# Mutating a minibinder against a Tlde1 domain

The target is a Tlde1 domain-containing protein from Didymodactylos carnosus, and the sequence shown may represent just one domain of it.

Target sequence: MTYNADRYTDIGMEYNQPVDIAGTLCKSNCLTMGETQSTGASGSYTYSQSKKTFCNDNTRECKPAYSGYKGETDQTKRGLGPIPKGSYTIENSCKNDRERCNLKPDTTNNMYGRDRFQIHGDNGKNDQSASQGCIIVDKNGRRELNKGDRVYVTD

Starting minibinder, 86 residues: NIPYDEDDSPEVIELKDKMQDLMLEMYEAFDELEKKGFDSPESRALRKLIKKKYRKFLKIAKKAPEEHQEDIRLEYEEVLDNILNR

A model of the two together, with the target as the first chain:
Amino acid sequence: MTYNADRYTDIGMEYNQPVDIAGTLCKSNCLTMGETQSTGASGSYTYSQSKKTFCNDNTRECKPAYSGYKGETDQTKRGLGPIPKGSYTIENSCKNDRERCNLKPDTTNNMYGRDRFQIHGDNGKNDQSASQGCIIVDKNGRRELNKGDRVYVTD
Amino acid sequence: NIPYDEDDSPEVIELKDKMQDLMLEMYEAFDELEKKGFDSPESRALRKLIKKKYRKFLKIAKKAPEEHQEDIRLEYEEVLDNILNR
């Protein structure tokens, strides 16, 4: 409720915000697609727990990443396990003073009572101890992330 | 989850490490409390342990630089919401 803003009300209205349709991103080209919403597409990323990679789904570029405290693999363990498998949306651009972004889980995710996941940087110890569930990836990987981008968490 | 930044000084990293350890200890004790039951014979001792760790957490949190206080506040609010007010 602070720098992260209202983590669920930042947009103000849910999916059917009409303002972007009214001549913002999809002016002349939207007519040929027949869609009712802006298609200025959000980015798409996939985190693989087993591969320890954070990949841009559009460019196919992958960066090293991890989630979970010192190699913990049980996603149900609060404070230790990796981010639960599922789909997430970036709530705020990582292009901020702290270079961090919040992950909003889809309501269909099983979160095991865990919450408040972020993408942030490492602590330099090379022992995977900077995560209690957040996804750790370097500055370059975080700086490309924008509000609305999708993050898919897989094995 | 108190986030680390690449620009954190060694002193800030140490401070965050101490708080992270206390968070893990509180969650471990709370998991045990859930397993034993909130009205079990062990519950009083486990609650006392959690409160002791929480007090240590708050002492360290007060020493943190101002730019980290918001991240820390979010974490102790999580402890209050999920552990201490149960």
């Amino acid at each position: 409720m602070t720098y992260n803003a209202d983590r669920y009300t930042d947009i103000g209205m849910e999916y059917n915000q009409p303002v972007d349709i009214a001549g913002t991103l999809c002016k002349s080209n939207c007519l040929t697609m027949g869609e009712t919403q802006s298609t200025g597409a959000s980015g798409s990323y996939t985190y693989s727990q087993s591969k320890k990679t954070f990949c841009n789904d559009n460019t196919r570029e992958c960066k090293p990443a991890y989630s979970g405290y010192k190699g913990e693999t049980d996603q149900t363990k609060r404070g230790l396990g990796p981010i639960p498998k599922g789909s997430y949306t970036i709530e705020n651009s990582c292009k901020n003073d702290r270079e961090r972004c919040n992950l909003k889980p889809d309501t269909t995710n099983n979160m095991y009572g865990r919450d408040r996941f972020q993408i942030h940087g490492d602590n330099g110890k090379n022992d995977q101890s900077a995560s209690q569930g957040c996804i750790i990836v370097d500055k370059n990987g975080r700086r490309e992330l924008n509000k609305g981008d999708r993050v898919y968490v897989t094995d | 989850n108190i986030p680390y930044d690449e620009d954190d000084s060694p002193e800030v990293i140490e401070l965050k490490d101490k708080m992270q350890d206390l968070m893990l200890e509180m969650y471990e004790a709370f998991d045990e409390l859930e397993k034993k039951g909130f009205d079990s014979p062990e519950s009083r001792a486990l609650r006392k342990l959690i409160k002791k760790k929480y007090r240590k957490f708050l002492k360290i949190a007060k020493k943190a630089p101002e730019e980290h206080q918001e991240d820390i506040r979010l974490e102790y609010e999580e402890v209050l919401d999920n552990i201490l007010n149960r």

The site consists mostly of loops. It includes the target's Tyr69 and Lys77 to Leu80, a charged stretch from Asp97 to Arg100, and much of the segment from Asp115 to Cys134, with Lys139 and Arg142 contributed by helix. The binder meets it with an N-terminal loop, helix 1 and helix 3. All structures here are models, and every rise, fall or tie in binding is a computational estimate, not a measurement.

## Asp81Asn

Asp81Asn leaves computed binding essentially unchanged. The aspartate, on binder helix 3, only grazes the target's Arg116, and the asparagine has no persistent contact. The binder's Glu75 and Glu78 gain salt bridges to that arginine, perhaps making the charge at 81 dispensable. The starting design remains the current lead.

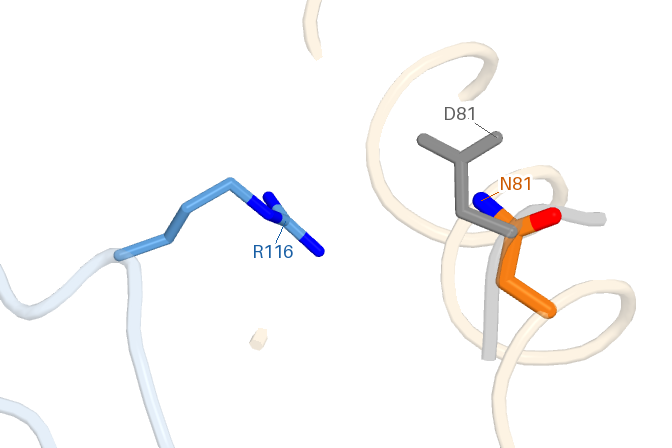
Asp81Asn beside the target's Arg116, with the old side chain in gray, the new one in orange and target residues in blue. Only one of the repeated predictions is pictured each time, with dashes for its possible hydrogen bonds; the text goes by what most predictions agree on, which may be fewer bonds.

## Leu24Val

With Leu24Val, computed binding goes up sharply. The leucine, on helix 1, lies against the target's Tyr69, Gly79, Leu80 and Gln132, and valine keeps all but Gly79. Elsewhere, the binder's Asp5, Glu6 and Asp17 gain packing against the target's Arg98, Arg142 and Lys125, respectively. A shorter hydrophobic side chain may let the whole binder seat better. This variant becomes the current lead.

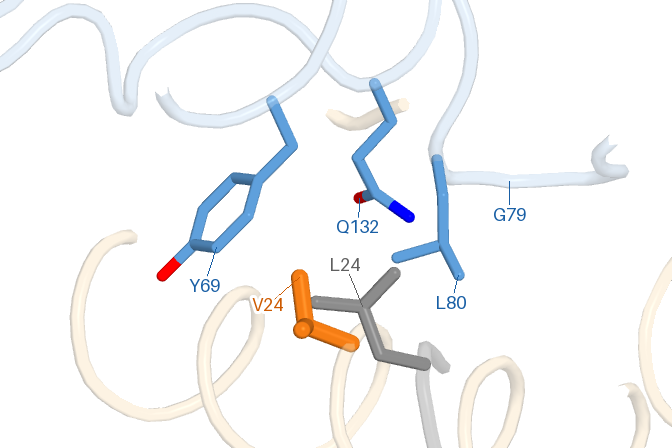
Leu24Val with the target's Tyr69, Gly79, Leu80 and Gln132.

## Gln20Asn

Gln20Asn sends computed binding steeply down. From helix 1, the glutamine hydrogen-bonds to the backbone of the target's Ser129 and rests on Ala130. Asparagine offers the same amide on a shorter stem and merely brushes the target's Gln132, so the problem is probably reach. The binder's Asn1 also loses its hold on the target's Cys134. The lead keeps Gln20.

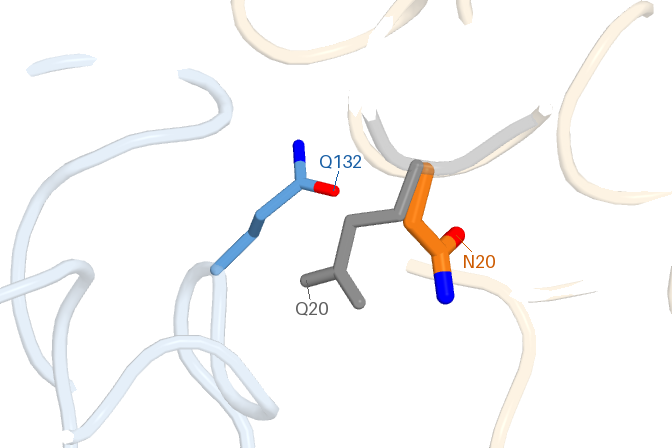
Gln20Asn near the target's Gln132, with the old binder superimposed on the new pose.

## Asn1Tyr, Leu74Tyr and Asn82Gln

Computed binding goes down when Asn1Tyr, Leu74Tyr and Asn82Gln are combined. The binder's Asn1 hydrogen-bonds to the target's His120 and to the backbone from Gln132 to Cys134. Tyrosine gives up those bonds and simply lies against Gly79, Gln132 and Cys134. On helix 3, Tyr74 and Gln82 gain hydrogen bonds to the target's Arg116 and Arg78, respectively. The lost N-terminal network plausibly outweighs these gains, though the mutations are not separated, and none is kept.

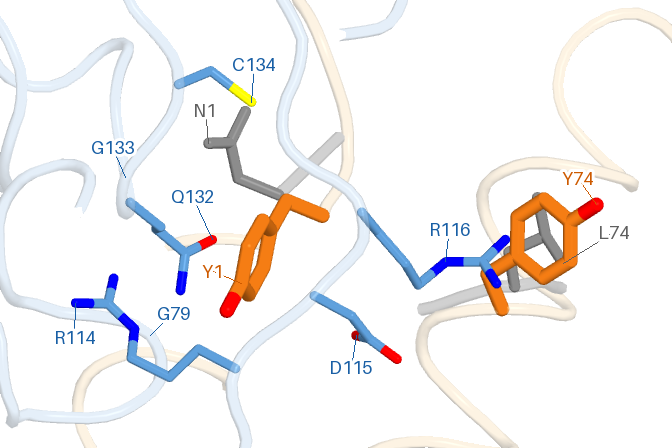
Asn1Tyr and Leu74Tyr with target residues including Gly79, Arg116, Gln132 and Cys134.

## Tyr4Glu, Glu6Gln and Asp31Ser

Together, Tyr4Glu, Glu6Gln and Asp31Ser bring computed binding down a long way. In the binder's loop, the Tyr4 ring covers the target's Asn123 and Ala130, whereas glutamate contacts Gly124 instead. Neutralizing Glu6 removes its salt bridge to the target's Arg142 and its packing on Lys139. Position 31, on helix 1, hardly reaches the target's Lys77 either way. The binder adopts a different pose, possibly because the loop loses both ring and bridge. The lead stands.

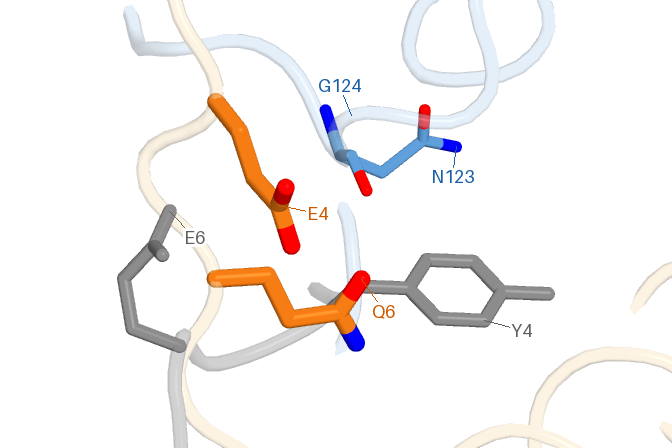
Tyr4Glu and Glu6Gln with the target's Asn123 and Gly124, the old binder overlaid on the new pose.

## Glu6Arg, Met23Gln and Leu74Val

The variant carrying Glu6Arg, Met23Gln and Leu74Val sees computed binding go down. Reversing the charge at binder position 6 turns an awkward proximity to the target's Glu99 into a salt bridge, but forfeits Lys139 and Arg142, and the pose shifts. Position 23, on helix 1, stays marginal, while Val74 settles against the target's Arg116. The Arg142 pairing may be the more valuable one, although a triple mutant cannot establish that. These mutations are dropped.

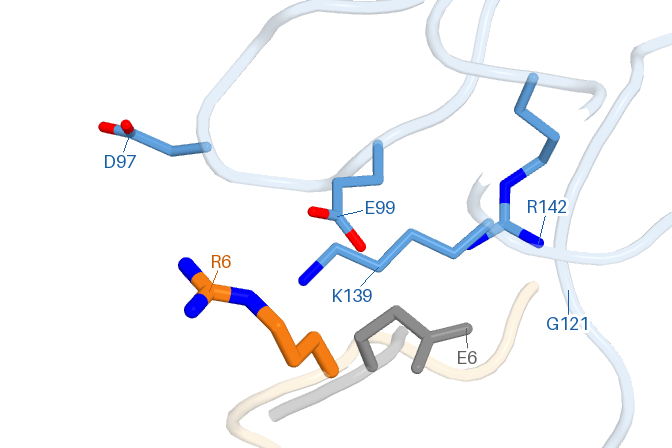
Glu6Arg among the target's Asp97, Glu99, Gly121, Lys139 and Arg142.

## Gln20Trp, Met23Asp and Glu78Arg

Combining Gln20Trp, Met23Asp and Glu78Arg makes computed binding go down. The tryptophan spreads over the target's Tyr69 and Ala130 to Gln132, but the bond to Ser129 is gone. The binder's Asp23 gains a hydrogen bond to Gln132. On helix 3, the new arginine bonds to the backbone of the target's Asp115, replacing glutamate's salt bridges to the target's Arg78 and Arg116. The pose shifts, and the binder's Asn1 lets go of His120. The new contacts apparently do not repay those lost, and the lead is unchanged.

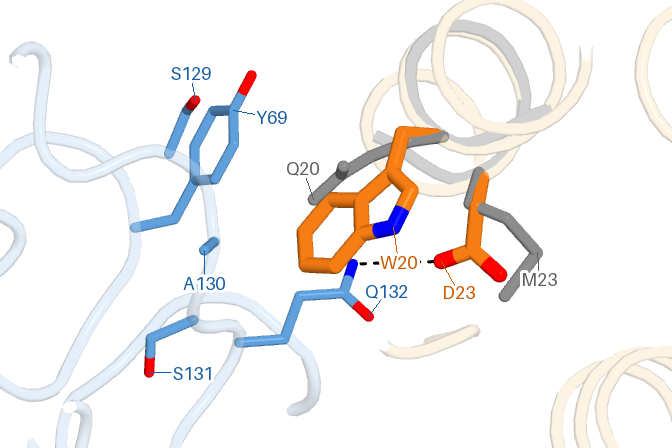
Gln20Trp and Met23Asp with the target's Tyr69 and Ser129 to Gln132, the old binder superimposed on the new pose.

## Asn1Gln

Asn1Gln takes computed binding up. Glutamine preserves the hydrogen bonds to the target's His120 and the backbone of Gln132, Gly133 and Cys134, and adds one to the Ala130 backbone. An amide both donates and accepts hydrogen bonds, which suits exposed loop backbone, and the extra methylene may improve its placement. This is now the current lead.

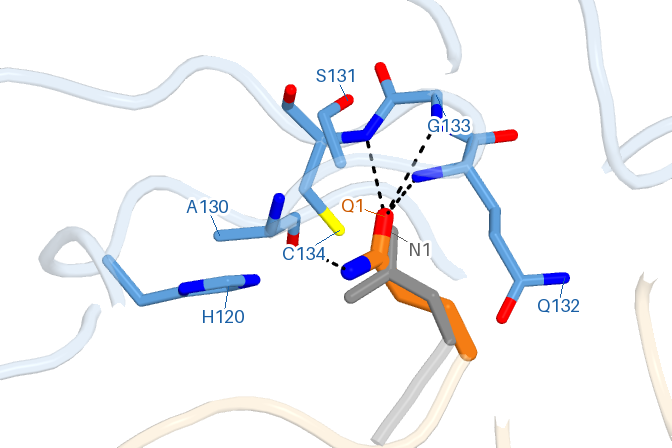
Asn1Gln with the target's His120 and Ala130 to Cys134.

## Tyr4Phe, Ile13Leu and Glu78Asp

Computed binding goes up with Tyr4Phe, Ile13Leu and Glu78Asp. Phenylalanine covers the target's Asn123 and Ala130 as tyrosine does, suggesting that the hydroxyl is unnecessary. Position 13, on helix 1, has no lasting target contact before or after. The binder's Asp78 retains the salt bridges to the target's Arg78 and Arg116, while its Gln20 gains a hydrogen bond to Gln132. These modest differences do not reveal which mutation helps, and all three pass into the current lead.

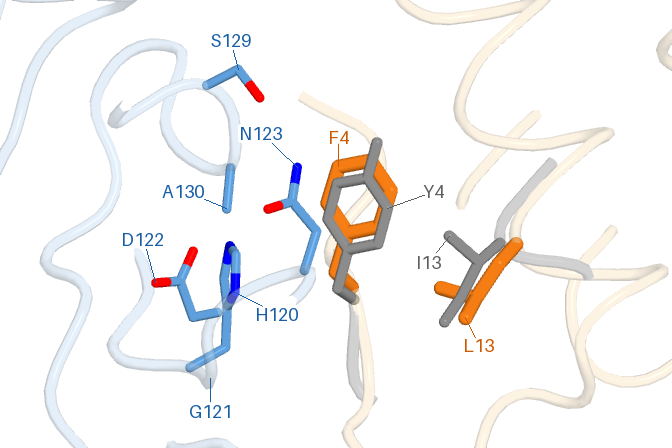
Tyr4Phe and Ile13Leu with the target's His120 to Asn123, Ser129 and Ala130.

## Pro3Leu

After Pro3Leu, computed binding goes down. The proline sits against the target's Arg100 and His120, and leucine extends that contact to Gln118. However, the binder's Asp5 loses its salt bridge to Arg100, and its Asp78 loses the one to the target's Arg78. Proline restricts the backbone and may hold the loop in a useful shape. It stays in the lead.

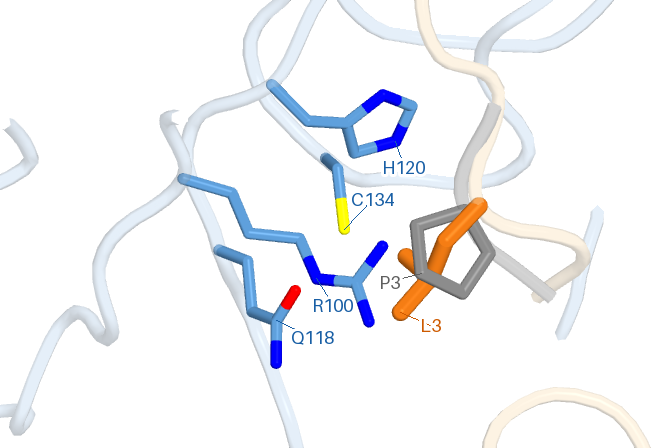
Pro3Leu with the target's Arg100, Gln118, His120 and Cys134.

## Asn82His

Asn82His makes no appreciable difference to computed binding. Both side chains rest against the target's Arg78 from helix 3, so this contact seems to accept either. The binder's Gln20 loses its bond to the target's Gln132 without evident cost. The lead retains Asn82.

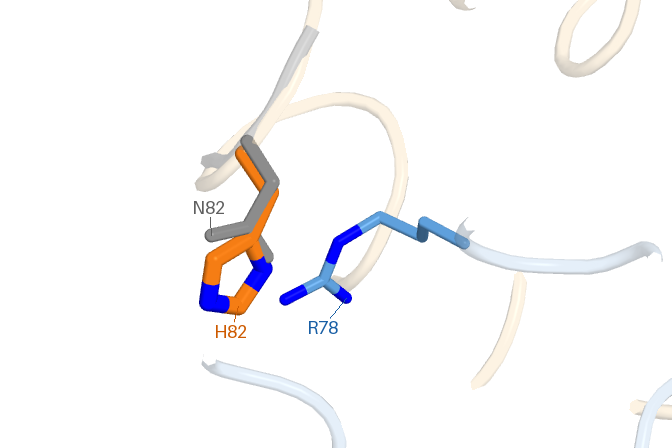
Asn82His beside the target's Arg78.

## Gln20Lys, Met23Pro and Glu28Gln

With Gln20Lys, Met23Pro and Glu28Gln, all on helix 1, computed binding goes down heavily. Lysine loses glutamine's hydrogen bonds to the target's Ser129 and Gln132. Position 23 remains barely in contact, but proline lacks a backbone NH and could distort the helix. Gln28 lies on the target's Leu80 just as glutamate does. The binder's Gln1 also loses bonds to His120 and Ala130. With several plausible causes, blame cannot be assigned, and the variant is set aside.

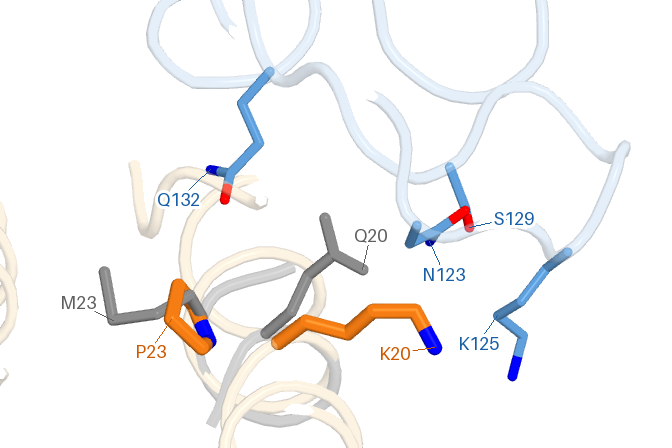
Gln20Lys and Met23Pro with the target's Asn123, Lys125, Ser129 and Gln132, the old binder overlaid on the new pose.

## Val24Thr, Tyr27Glu and Asp78Glu

Computed binding goes down markedly for Val24Thr, Tyr27Glu and Asp78Glu. The model cannot place this binder reliably, so its new contacts are unknown. In the lead, Val24 meets the target's Tyr69 and Leu80, and Tyr27 covers the target's Arg78 to Leu80. Making this face of helix 1 more polar is the likelier cause, since earlier leads accommodate glutamate at binder position 78. Nothing is carried forward.

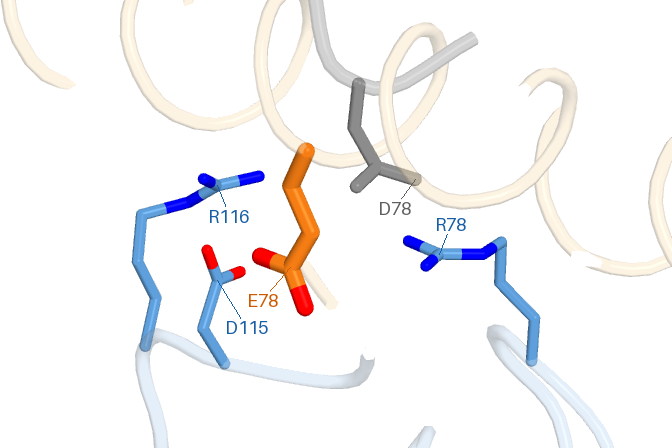
Asp78Glu with the target's Arg78, Asp115 and Arg116, the variant superimposed on the earlier design's pose.

## Asp78Ala

Asp78Ala moves computed binding down. Alanine still touches the target's Arg116 and removes a negative charge near Asp115, but cannot form the salt bridges to the target's Arg78 and Arg116. Those attractions appear to outweigh the repulsion, and the lead keeps its aspartate.

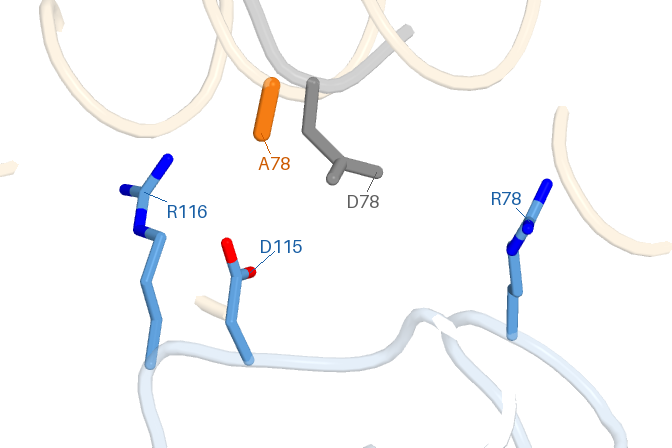
Asp78Ala with the target's Arg78, Asp115 and Arg116.

## Gln1Asn

On introducing Gln1Asn, computed binding goes down, consistent with the earlier opposite swap. Yet asparagine here makes the same contacts as glutamine, including the bond to the target's Ala130, so local contacts do not explain the preference. The shorter side chain may reposition the loop, since the binder's Asp5 loses its salt bridge to the target's Arg100. Gln1 stays.

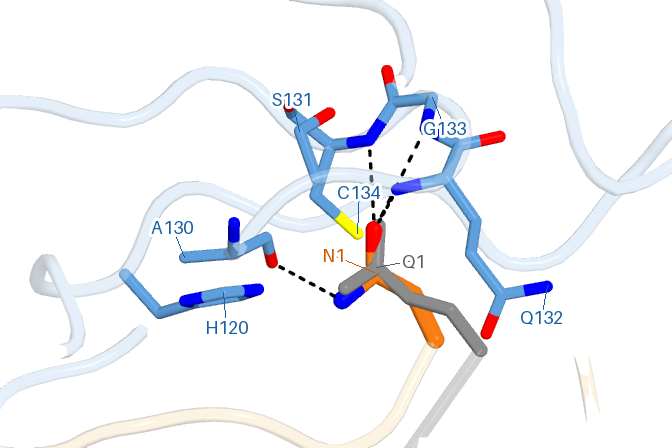
Gln1Asn with the target's His120 and Ala130 to Cys134.

## The resulting design

The best design overall carries Asn1Gln, Tyr4Phe, Ile13Leu, Leu24Val and Glu78Asp. Its computed binding is far above that of the start, and its interface is modelled with confidence.

Final sequence: QIPFDEDDSPEVLELKDKMQDLMVEMYEAFDELEKKGFDSPESRALRKLIKKKYRKFLKIAKKAPEEHQEDIRLEYEDVLDNILNR

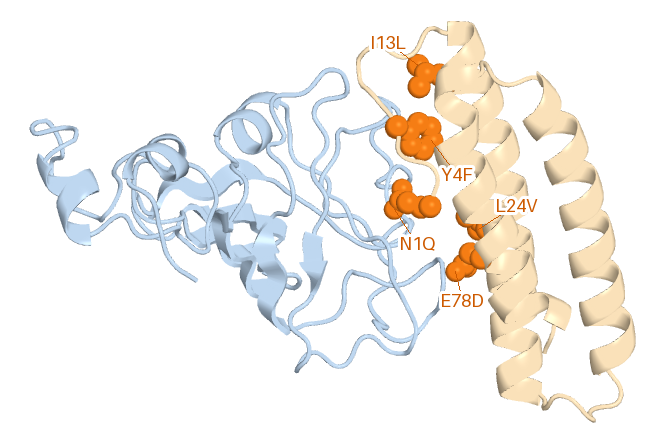
The whole final complex, with the target in pale blue, the binder in pale orange and side chains that differ from the start as orange spheres.

## What this target wants from a binder

In the binder's N-terminal loop, the predictions favor glutamine at 1, bonding to the target's His120 and loop backbone, and proline at 3. With less direct evidence, they favor an aromatic ring at 4 and acids at 5 and 6, facing the target's Arg100 and Arg142.

On helix 1, they favor glutamine at 20, long enough to reach the target's Ser129 backbone, and compact valine at 24 against Tyr69 and Leu80. The neighboring Tyr27 is probably worth preserving. On helix 3, they favor an acid at 78 between the target's Arg78 and Arg116. The binder's Asp17 and Asp71 also form salt bridges but are untested, while positions 81 and 82 tolerate the swaps tried.

The predictions argue against shortening either glutamine, replacing Pro3 with leucine or removing the charge at binder position 78. Judging from combined mutations, it also seems best to avoid a bulky ring at 1, proline within helix 1 and added polarity at 24 and 27. A new local contact is no guarantee of better computed binding when it comes at the expense of existing hydrogen bonds and salt bridges.